# A nanobody against Shewanella pyrimidine/purine nucleoside phosphorylase

The nanobody covers a patch of strands and adjoining loops on pyrimidine/purine nucleoside phosphorylase from Shewanella. This surface mixes aromatic rings, charged side chains and exposed backbone.

Target sequence: MELIEQVAVAKKANIYFEGKVASRSVFFSDGSKQTLGVVLPGEYEFSTSQGEIMHVTSGSFEVLLPNSSTWQAFSEGSQFELAANVSFKIRNNAIAEYCCRYL

Starting nanobody: EVQLVESGGGLVQPGRSLTLSCAASGFSVSDVRMGWYRQAPGKQRELVAAILDTFTHYADSVKGRFTISRDNAKNSIYLQMNSLRPEDTALYYCAADDSRVRKLYWGQGTQVTVSS

Here is the predicted structure of the unmutated complex.
């Protein structure tokens, strides 16, 4: 089991899509932020305000990346990067989880 | 709708102090992580200080000299900058990181110049 150590954890979750996606923000001593997300089965569109590295921590997602016309599969242990100010889609057929690092 | 307006920058001699202010509108500063960033010419924008709830963070380079604070009644944050050094010269930005809507908001910046 992978651990994140010595972080501040926000007590309130971030709730998206009427609870179908929820994430928990954590803050590192260097001021950086990550969010740990749990995603119910579905299809979701997100926008970015800053660069992100999305790491799949459980299950799998299909992802429609910016500038792509085809969905790509990302399984546990894989990751993908997003530039600031783009839109992308994810979908999953079973509960999946991610860790997002903000750049 | 969301606006961040910085003020208080200027030209000061080394060793002096300045207070930066950031007035926010369109959201409550108590609901999100607020921060001060700075960008020197030719360098990347860096986090200087942040505040969320009762927790504060400071970059190592300013720890002990700068203090971030929040006034919920005025919907504002502040950066008290003491013992200023030439390397503190930069454009200082107020930022609001609202993870609940996945938005990072920026002000226009206020210039701080520390020079003899």
């Amino acid at each position: 089991m992978e651990l994140i150590e010595q972080v501040a954890v926000a007590k309130k979750a971030n709730i998206y899509f009427e609870g179908k996606v929820a994430s928990r923000s954590v803050f590192f001593s260097d001021g950086s932020k990550q969010t740990l997300g749990v995603v119910l089965p579905g299809e979701y569109e997100f926008s970015t305000s800053q660069g992100e590295i999305m790491h799949v921590t459980s299950g799998s997602f299909e992802v429609l990346l910016p500038n792509s016309s085809t969905w790509q599969a990302f399984s546990e242990g894989s990751q993908f990067e997003l530039a600031a100010n783009v839109s992308f889609k994810i979908r999953n057929n079973a509960i999946a989880e991610y860790c997002c690092r903000y750049l | 709708e969301v606006q961040l307006v910085e003020s208080g920058g200027g030209l000061v001699q080394p060793g002096r102090s300045l207070t930066l202010s950031c007035a926010a509108s369109g959201f409550s500063v108590s609901d999100v992580r607020m921060g001060w960033y700075r960008q020197a010419p030719g360098k990347q924008r860096e986090l200087v200080a942040a505040i969320l709830d009762t927790f504060t963070h400071y970059a190592d380079s300013v720890k002990g000299r700068f203090t971030i604070s929040r006034d919920n009644a005025k919907n504002s944050i502040y950066l008290q900058m003491n013992s200023l050094r030439p390397e503190d010269t930069a454009l200082y930005y107020c930022a609001a990181d609202d993870s609940r809507v996945r938005k990072l908001y920026w002000g226009q910046g206020t210039q701080v110049t520390v020079s003899s």

All structures and outcomes here are computed rather than measured, so real binding may differ. Numbering runs sequentially along each chain and follows no antibody scheme. Every mutation is in the binder, and each trial starts from the best design so far.

## CDR1 and CDR3

Problem 1. The budget covers only variants that improve binding. Does Arg33Val qualify?

Solution. It doesn't; predicted binding drops sharply. In CDR1, Arg33 lies against target Phe27 and hydrogen-bonds to the backbone of target Gly31. Valine is short and its side chain cannot donate that bond, which may explain why the variant has no reliable placement.

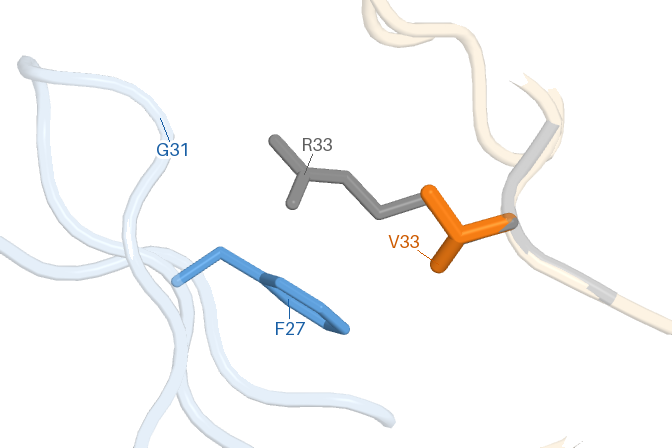
Arg33Val overlaid on the earlier pose near target Phe27 and Gly31, with the old side chain gray, the new one orange and target residues blue. Here and below, any dashes link polar atoms that lie close in one sampled model; the text follows the consensus of the predictions, so the two can differ.

Problem 2. Imagine changing only Arg100Thr. How does affinity compare?

Solution. Predicted affinity is lower. In CDR3, Arg100 only grazes target Asn14, Ile15 and Tyr16. Threonine no longer reaches Ile15, and binder Leu104 loses its packing against target Gln50, suggesting a shift in the loop.

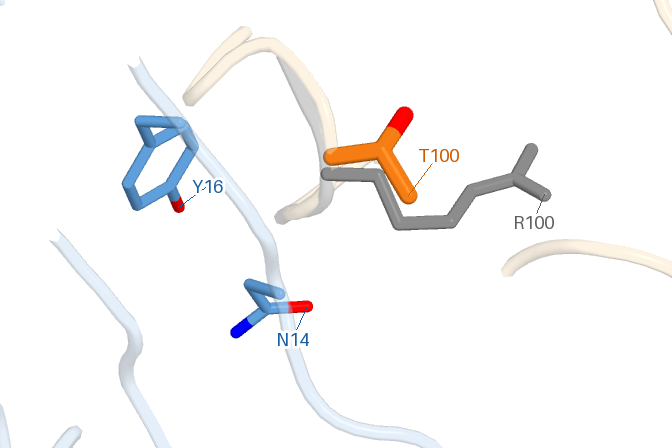
Arg100Thr near target Asn14 and Tyr16.

Problem 3. Should Arg33Leu with Ser99Val bind worse than the best design so far?

Solution. Yes, it is predicted to be far worse. The variant finds no convincing fit. In CDR3, Ser99 hydrogen-bonds to target Lys33 and, through its backbone, to target Tyr16. Both replacements remove hydrogen-bonding side chains, so neither can be blamed alone.

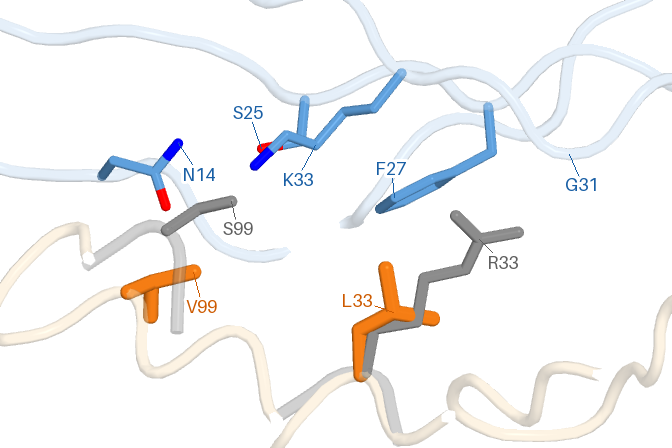
Arg33Leu and Ser99Val overlaid on the earlier pose near target Phe27, Gly31 and Lys33.

Problem 4. Would Arg33Asn with Lys103Gln make binding worse or better?

Solution. Much worse, by prediction. The binder's placement becomes uncertain. Lys103 in CDR3 only brushes target Ser49, so losing the contacts of binder Arg33 is the likelier cause, though this trial cannot separate the two.

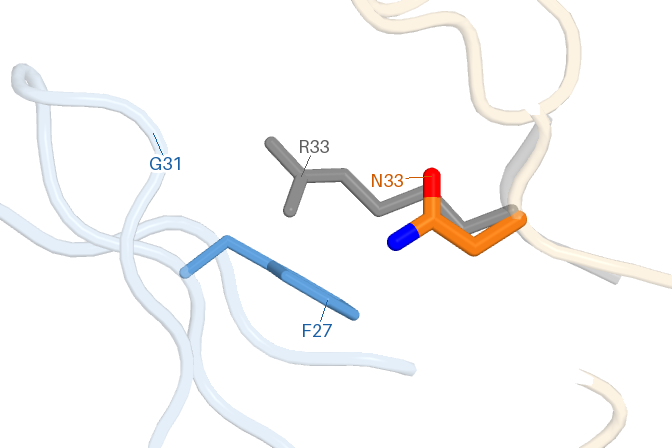
Arg33Asn overlaid on the earlier pose near target Phe27 and Gly31.

Problem 5. A variant must at least match the best design so far. Does Lys103Asn clear that bar?

Solution. No, it is predicted to fall short. Asparagine gains hydrogen bonds to target Ser47 and rests against target Thr48 and Ser49. However, binder Ser99 loses its bonds to target Tyr16 and Lys33, and binder Arg102 loses its bond to target Tyr102. The local gain seems to cost more elsewhere in CDR3.

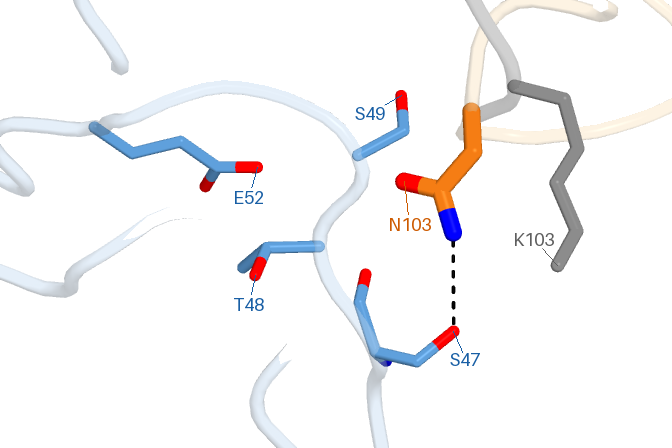
Lys103Asn near target Ser47, Thr48 and Ser49.

Problem 6. Would Asp97Tyr make the binder better?

Solution. Probably not; it looks far worse in the prediction. Asp97 in CDR3 forms a salt bridge with target Lys33. A bulky, neutral tyrosine cannot replace that charge pair, and no dependable complex emerges.

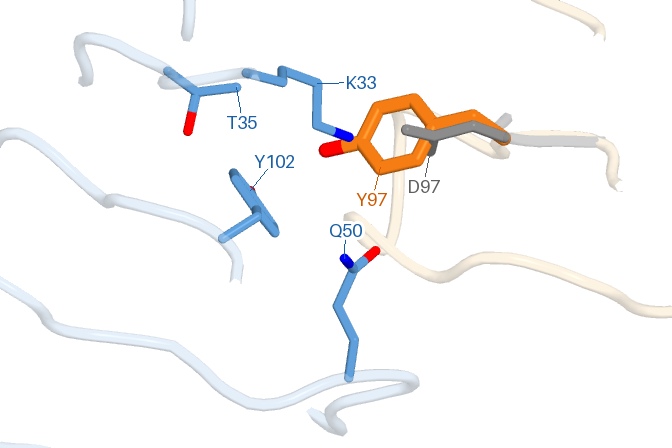
Asp97Tyr overlaid on the earlier pose near target Lys33, Thr35, Gln50 and Tyr102.

Problem 7. If only improvements count, does Arg102Ser qualify?

Solution. It doesn't; computed binding falls steeply. Arg102 in CDR3 lies against target Tyr16 and Phe46, forms a salt bridge with target Glu52, and hydrogen-bonds to target Ser47, Ser49 and Tyr102. Serine has neither the reach nor the charge, plausibly why the binder has no settled position.

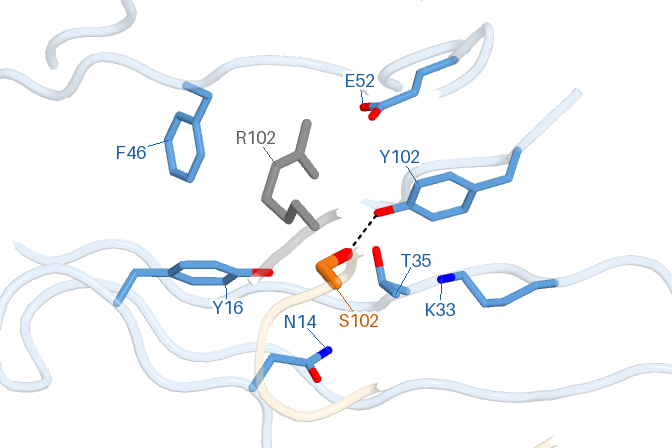
Arg102Ser near target Tyr16, Phe46, Glu52 and Tyr102.

## CDR2 and CDR3

Problem 8. Imagine making Phe55Tyr and His57Tyr together. How does affinity compare?

Solution. Predicted affinity is higher, and both CDR2 mutations are carried forward. Binder Phe55 has no steady contact, whereas Tyr55 touches target Ala8 and hydrogen-bonds to the backbone of target Phe28, presumably through its added hydroxyl.

Binder Tyr57 keeps histidine's packing against target Asp30 and Gly31, extends it to Ser29, and bonds to the backbone of Asp30 instead of Ser29. Binder Leu104 loses its packing against target Gln50. Neither tyrosine is tested alone, so the credit goes to the pair.

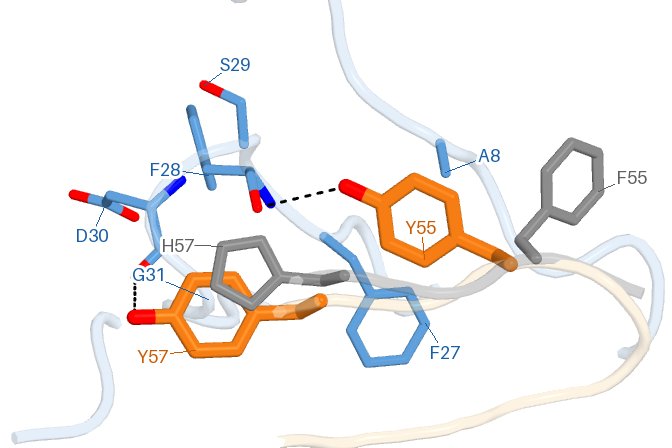
Phe55Tyr and His57Tyr near target Ala8 and Phe27 through Gly31.

Problem 9. Should Arg102Trp bind worse than the best design so far?

Solution. Yes, far worse is expected. No trustworthy pose results. Tryptophan could in principle stack against target Tyr16 and Phe46, but it cannot pair with the charge of target Glu52. Together with the serine trial, this suggests the site needs a flexible, positive side chain.

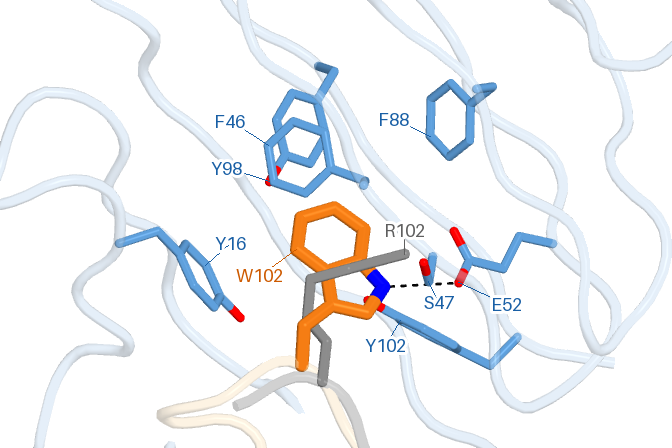
Arg102Trp near target Tyr16, Phe46, Ser47 and Glu52.

Problem 10. Would Tyr55Val with Leu104Tyr make binding worse or better?

Solution. Worse, as modelled. Valine gives up the contacts with target Ala8 and Phe28. In CDR3, Tyr104 leans on target Gln50 but lacks leucine's backbone hydrogen bond to target Ser49. Either loss could matter.

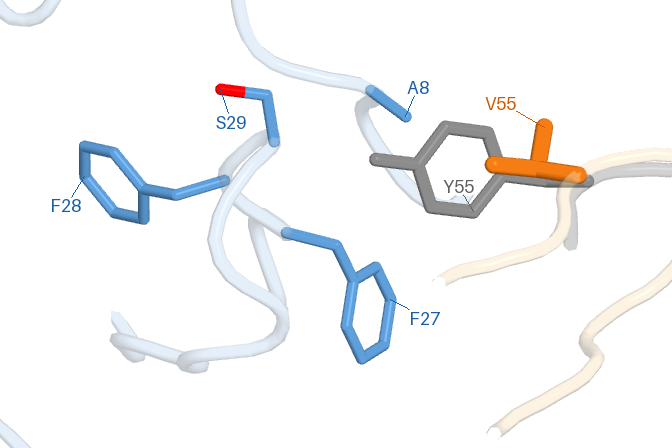
Tyr55Val near target Ala8, Phe27, Phe28 and Ser29.

Problem 11. Does Asp97Lys at least match the best design so far?

Solution. No, its predicted binding falls far short. The salt bridge partner of target Lys33 becomes another positive charge, and the binder cannot be placed reliably. Repulsion may contribute, but neutral tyrosine also fares badly, so the missing carboxylate is the likely common cause.

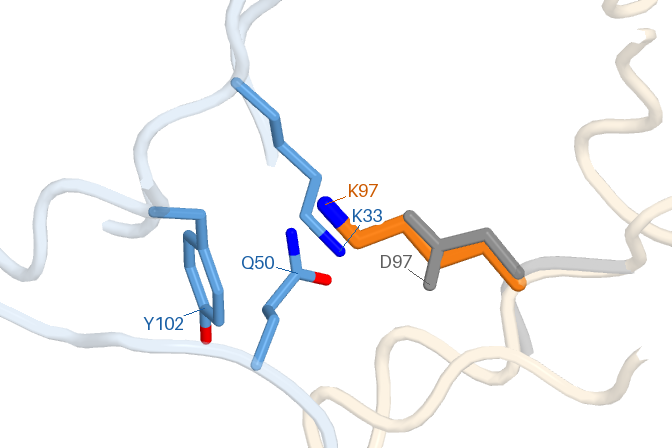
Asp97Lys overlaid on the earlier pose near target Lys33, Gln50 and Tyr102.

## Around target Phe27, Lys33 and Ser49

Problem 12. Would Leu52Ile make the binder better?

Solution. Probably not; predicted binding looks unchanged, and leucine stays. Both side chains rest against target Phe27 from CDR2, apparently offering similar nonpolar surface despite their different branching.

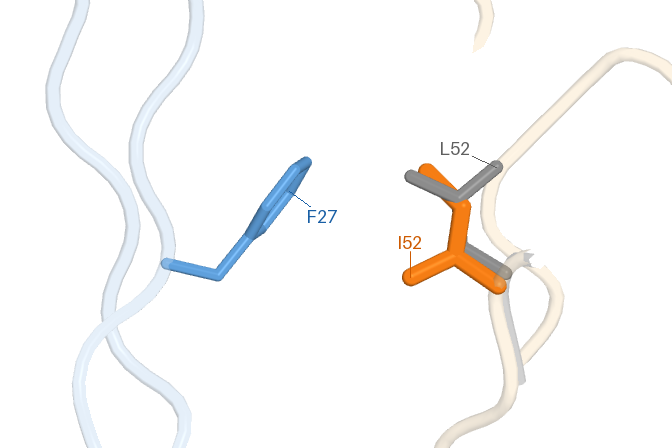
Leu52Ile near target Phe27.

Problem 13. With room only for improvements, does Arg33Lys qualify?

Solution. It doesn't; predicted binding is about flat, and arginine stays. Lysine preserves the packing against target Phe27 and the bond to target Gly31, suggesting that either long, positive donor serves. Binder Tyr55 gains contact with target Phe27, while binder Tyr57 loses its bond to target Asp30.

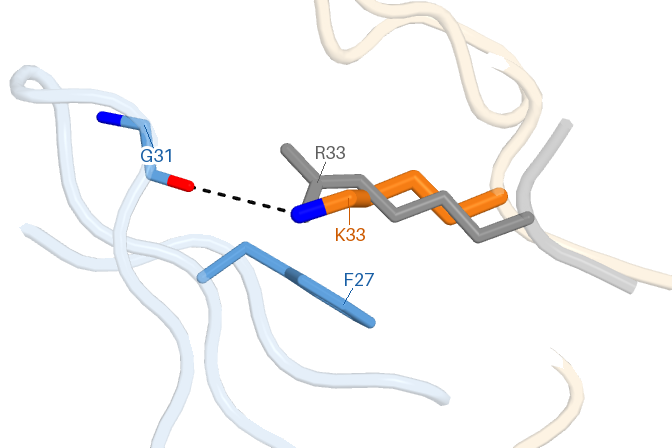
Arg33Lys near target Phe27 and Gly31.

Problem 14. Suppose the only change is Leu104Ala. How does affinity compare?

Solution. Predicted affinity is much lower. The backbone bond to target Ser49 survives, and the only contact lost is between binder Tyr57 and target Ser29. The contacts do not explain so large a drop.

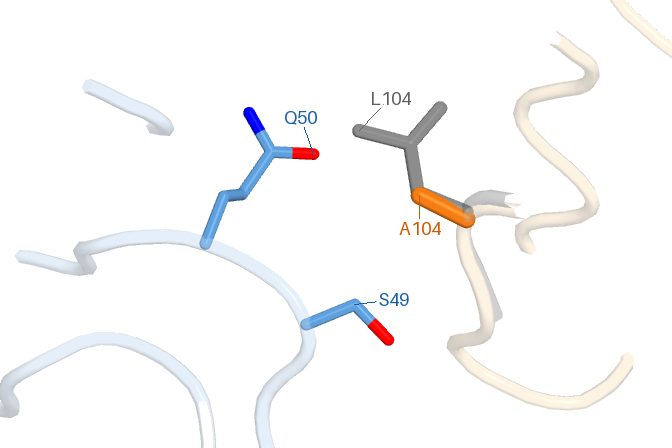
Leu104Ala near target Ser49 and Gln50.

Problem 15. Should Leu52Phe bind worse than the best design so far?

Solution. No, it is predicted to bind better, and Phe52 is kept. It still meets target Phe27, where a ring may offer a broader face than leucine or isoleucine. Binder Tyr55 also gains packing against target Phe27, and binder Asp97 against target Lys33, although binder Tyr57 loses its bond to target Asp30.

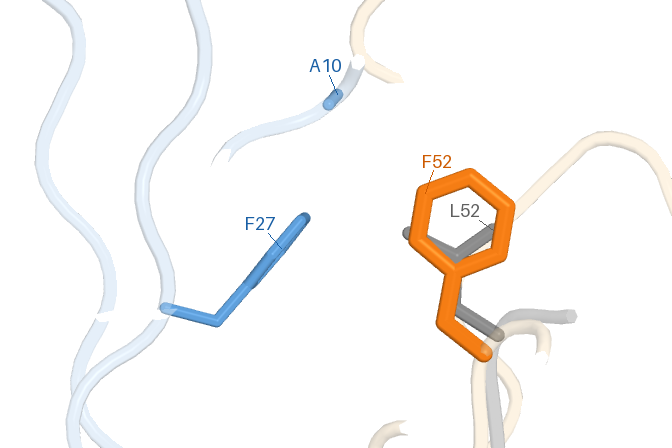
Leu52Phe near target Ala10 and Phe27.

Problem 16. Would Ser99Asp make binding worse or better?

Solution. Better, by prediction, and Asp99 is carried forward. At this stage binder Ser99 hydrogen-bonds to target Tyr16, Ser25 and Lys33. Aspartate keeps the first two bonds and settles against Lys33 in a salt bridge. That target lysine now pairs with both Asp97 and Asp99 of the binder, which probably explains the gain.

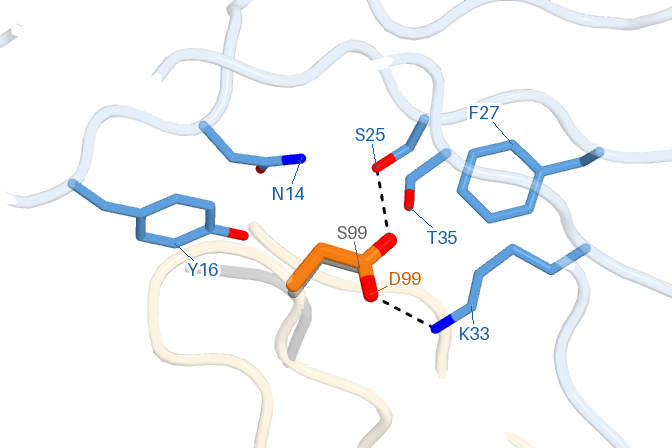
Ser99Asp near target Tyr16, Ser25 and Lys33.

Problem 17. Is Arg33Leu with Leu104Glu at least as good as the best design so far?

Solution. No, its computed binding falls short. Binder Leu33 still touches target Phe27 but loses the bond to target Gly31. Binder Glu104 keeps the backbone bond to target Ser49 and adds contact with target Gln50. The lost bond is a plausible cause, but the glutamate may share the blame.

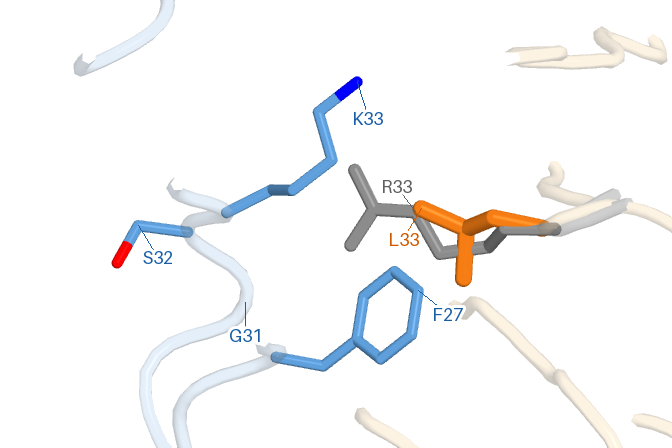
Arg33Leu near target Phe27, Gly31, Ser32 and Lys33.

## The whole interface

The best design overall carries Leu52Phe, Phe55Tyr, His57Tyr and Ser99Asp, and is predicted to bind far better than the starting nanobody.

Final sequence: EVQLVESGGGLVQPGRSLTLSCAASGFSVSDVRMGWYRQAPGKQRELVAAIFDTYTYYADSVKGRFTISRDNAKNSIYLQMNSLRPEDTALYYCAADDDRVRKLYWGQGTQVTVSS

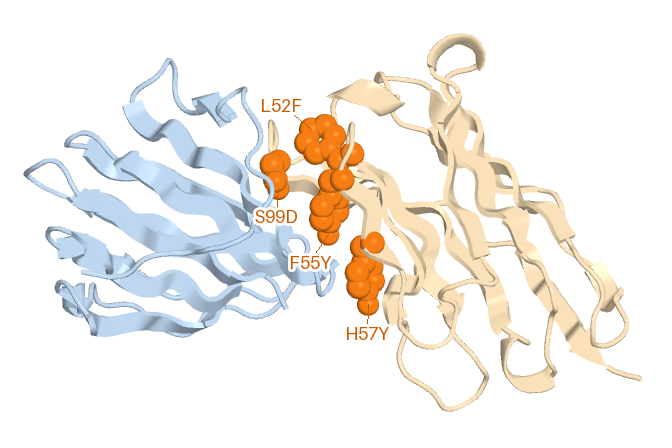
The final complex, with the target pale blue, the binder pale orange and the side chains that differ from the start as orange spheres.

The predictions favor complementary charges in CDR3: aspartates at binder positions 97 and 99 around target Lys33, and arginine at 102 reaching past target Tyr16 and Phe46 to Glu52. Along target Phe27 through Gly31, they favor an aromatic CDR2, with phenylalanine at 52 and the tyrosine pair at 55 and 57, supported by arginine or lysine at binder position 33.

They disfavor short or nonpolar side chains at binder position 33 and loss of the charge at 97 or 102. They also favor keeping binder Arg100, Lys103 and Leu104, whose tested replacements lower predicted binding even though these side chains make little contact with the target.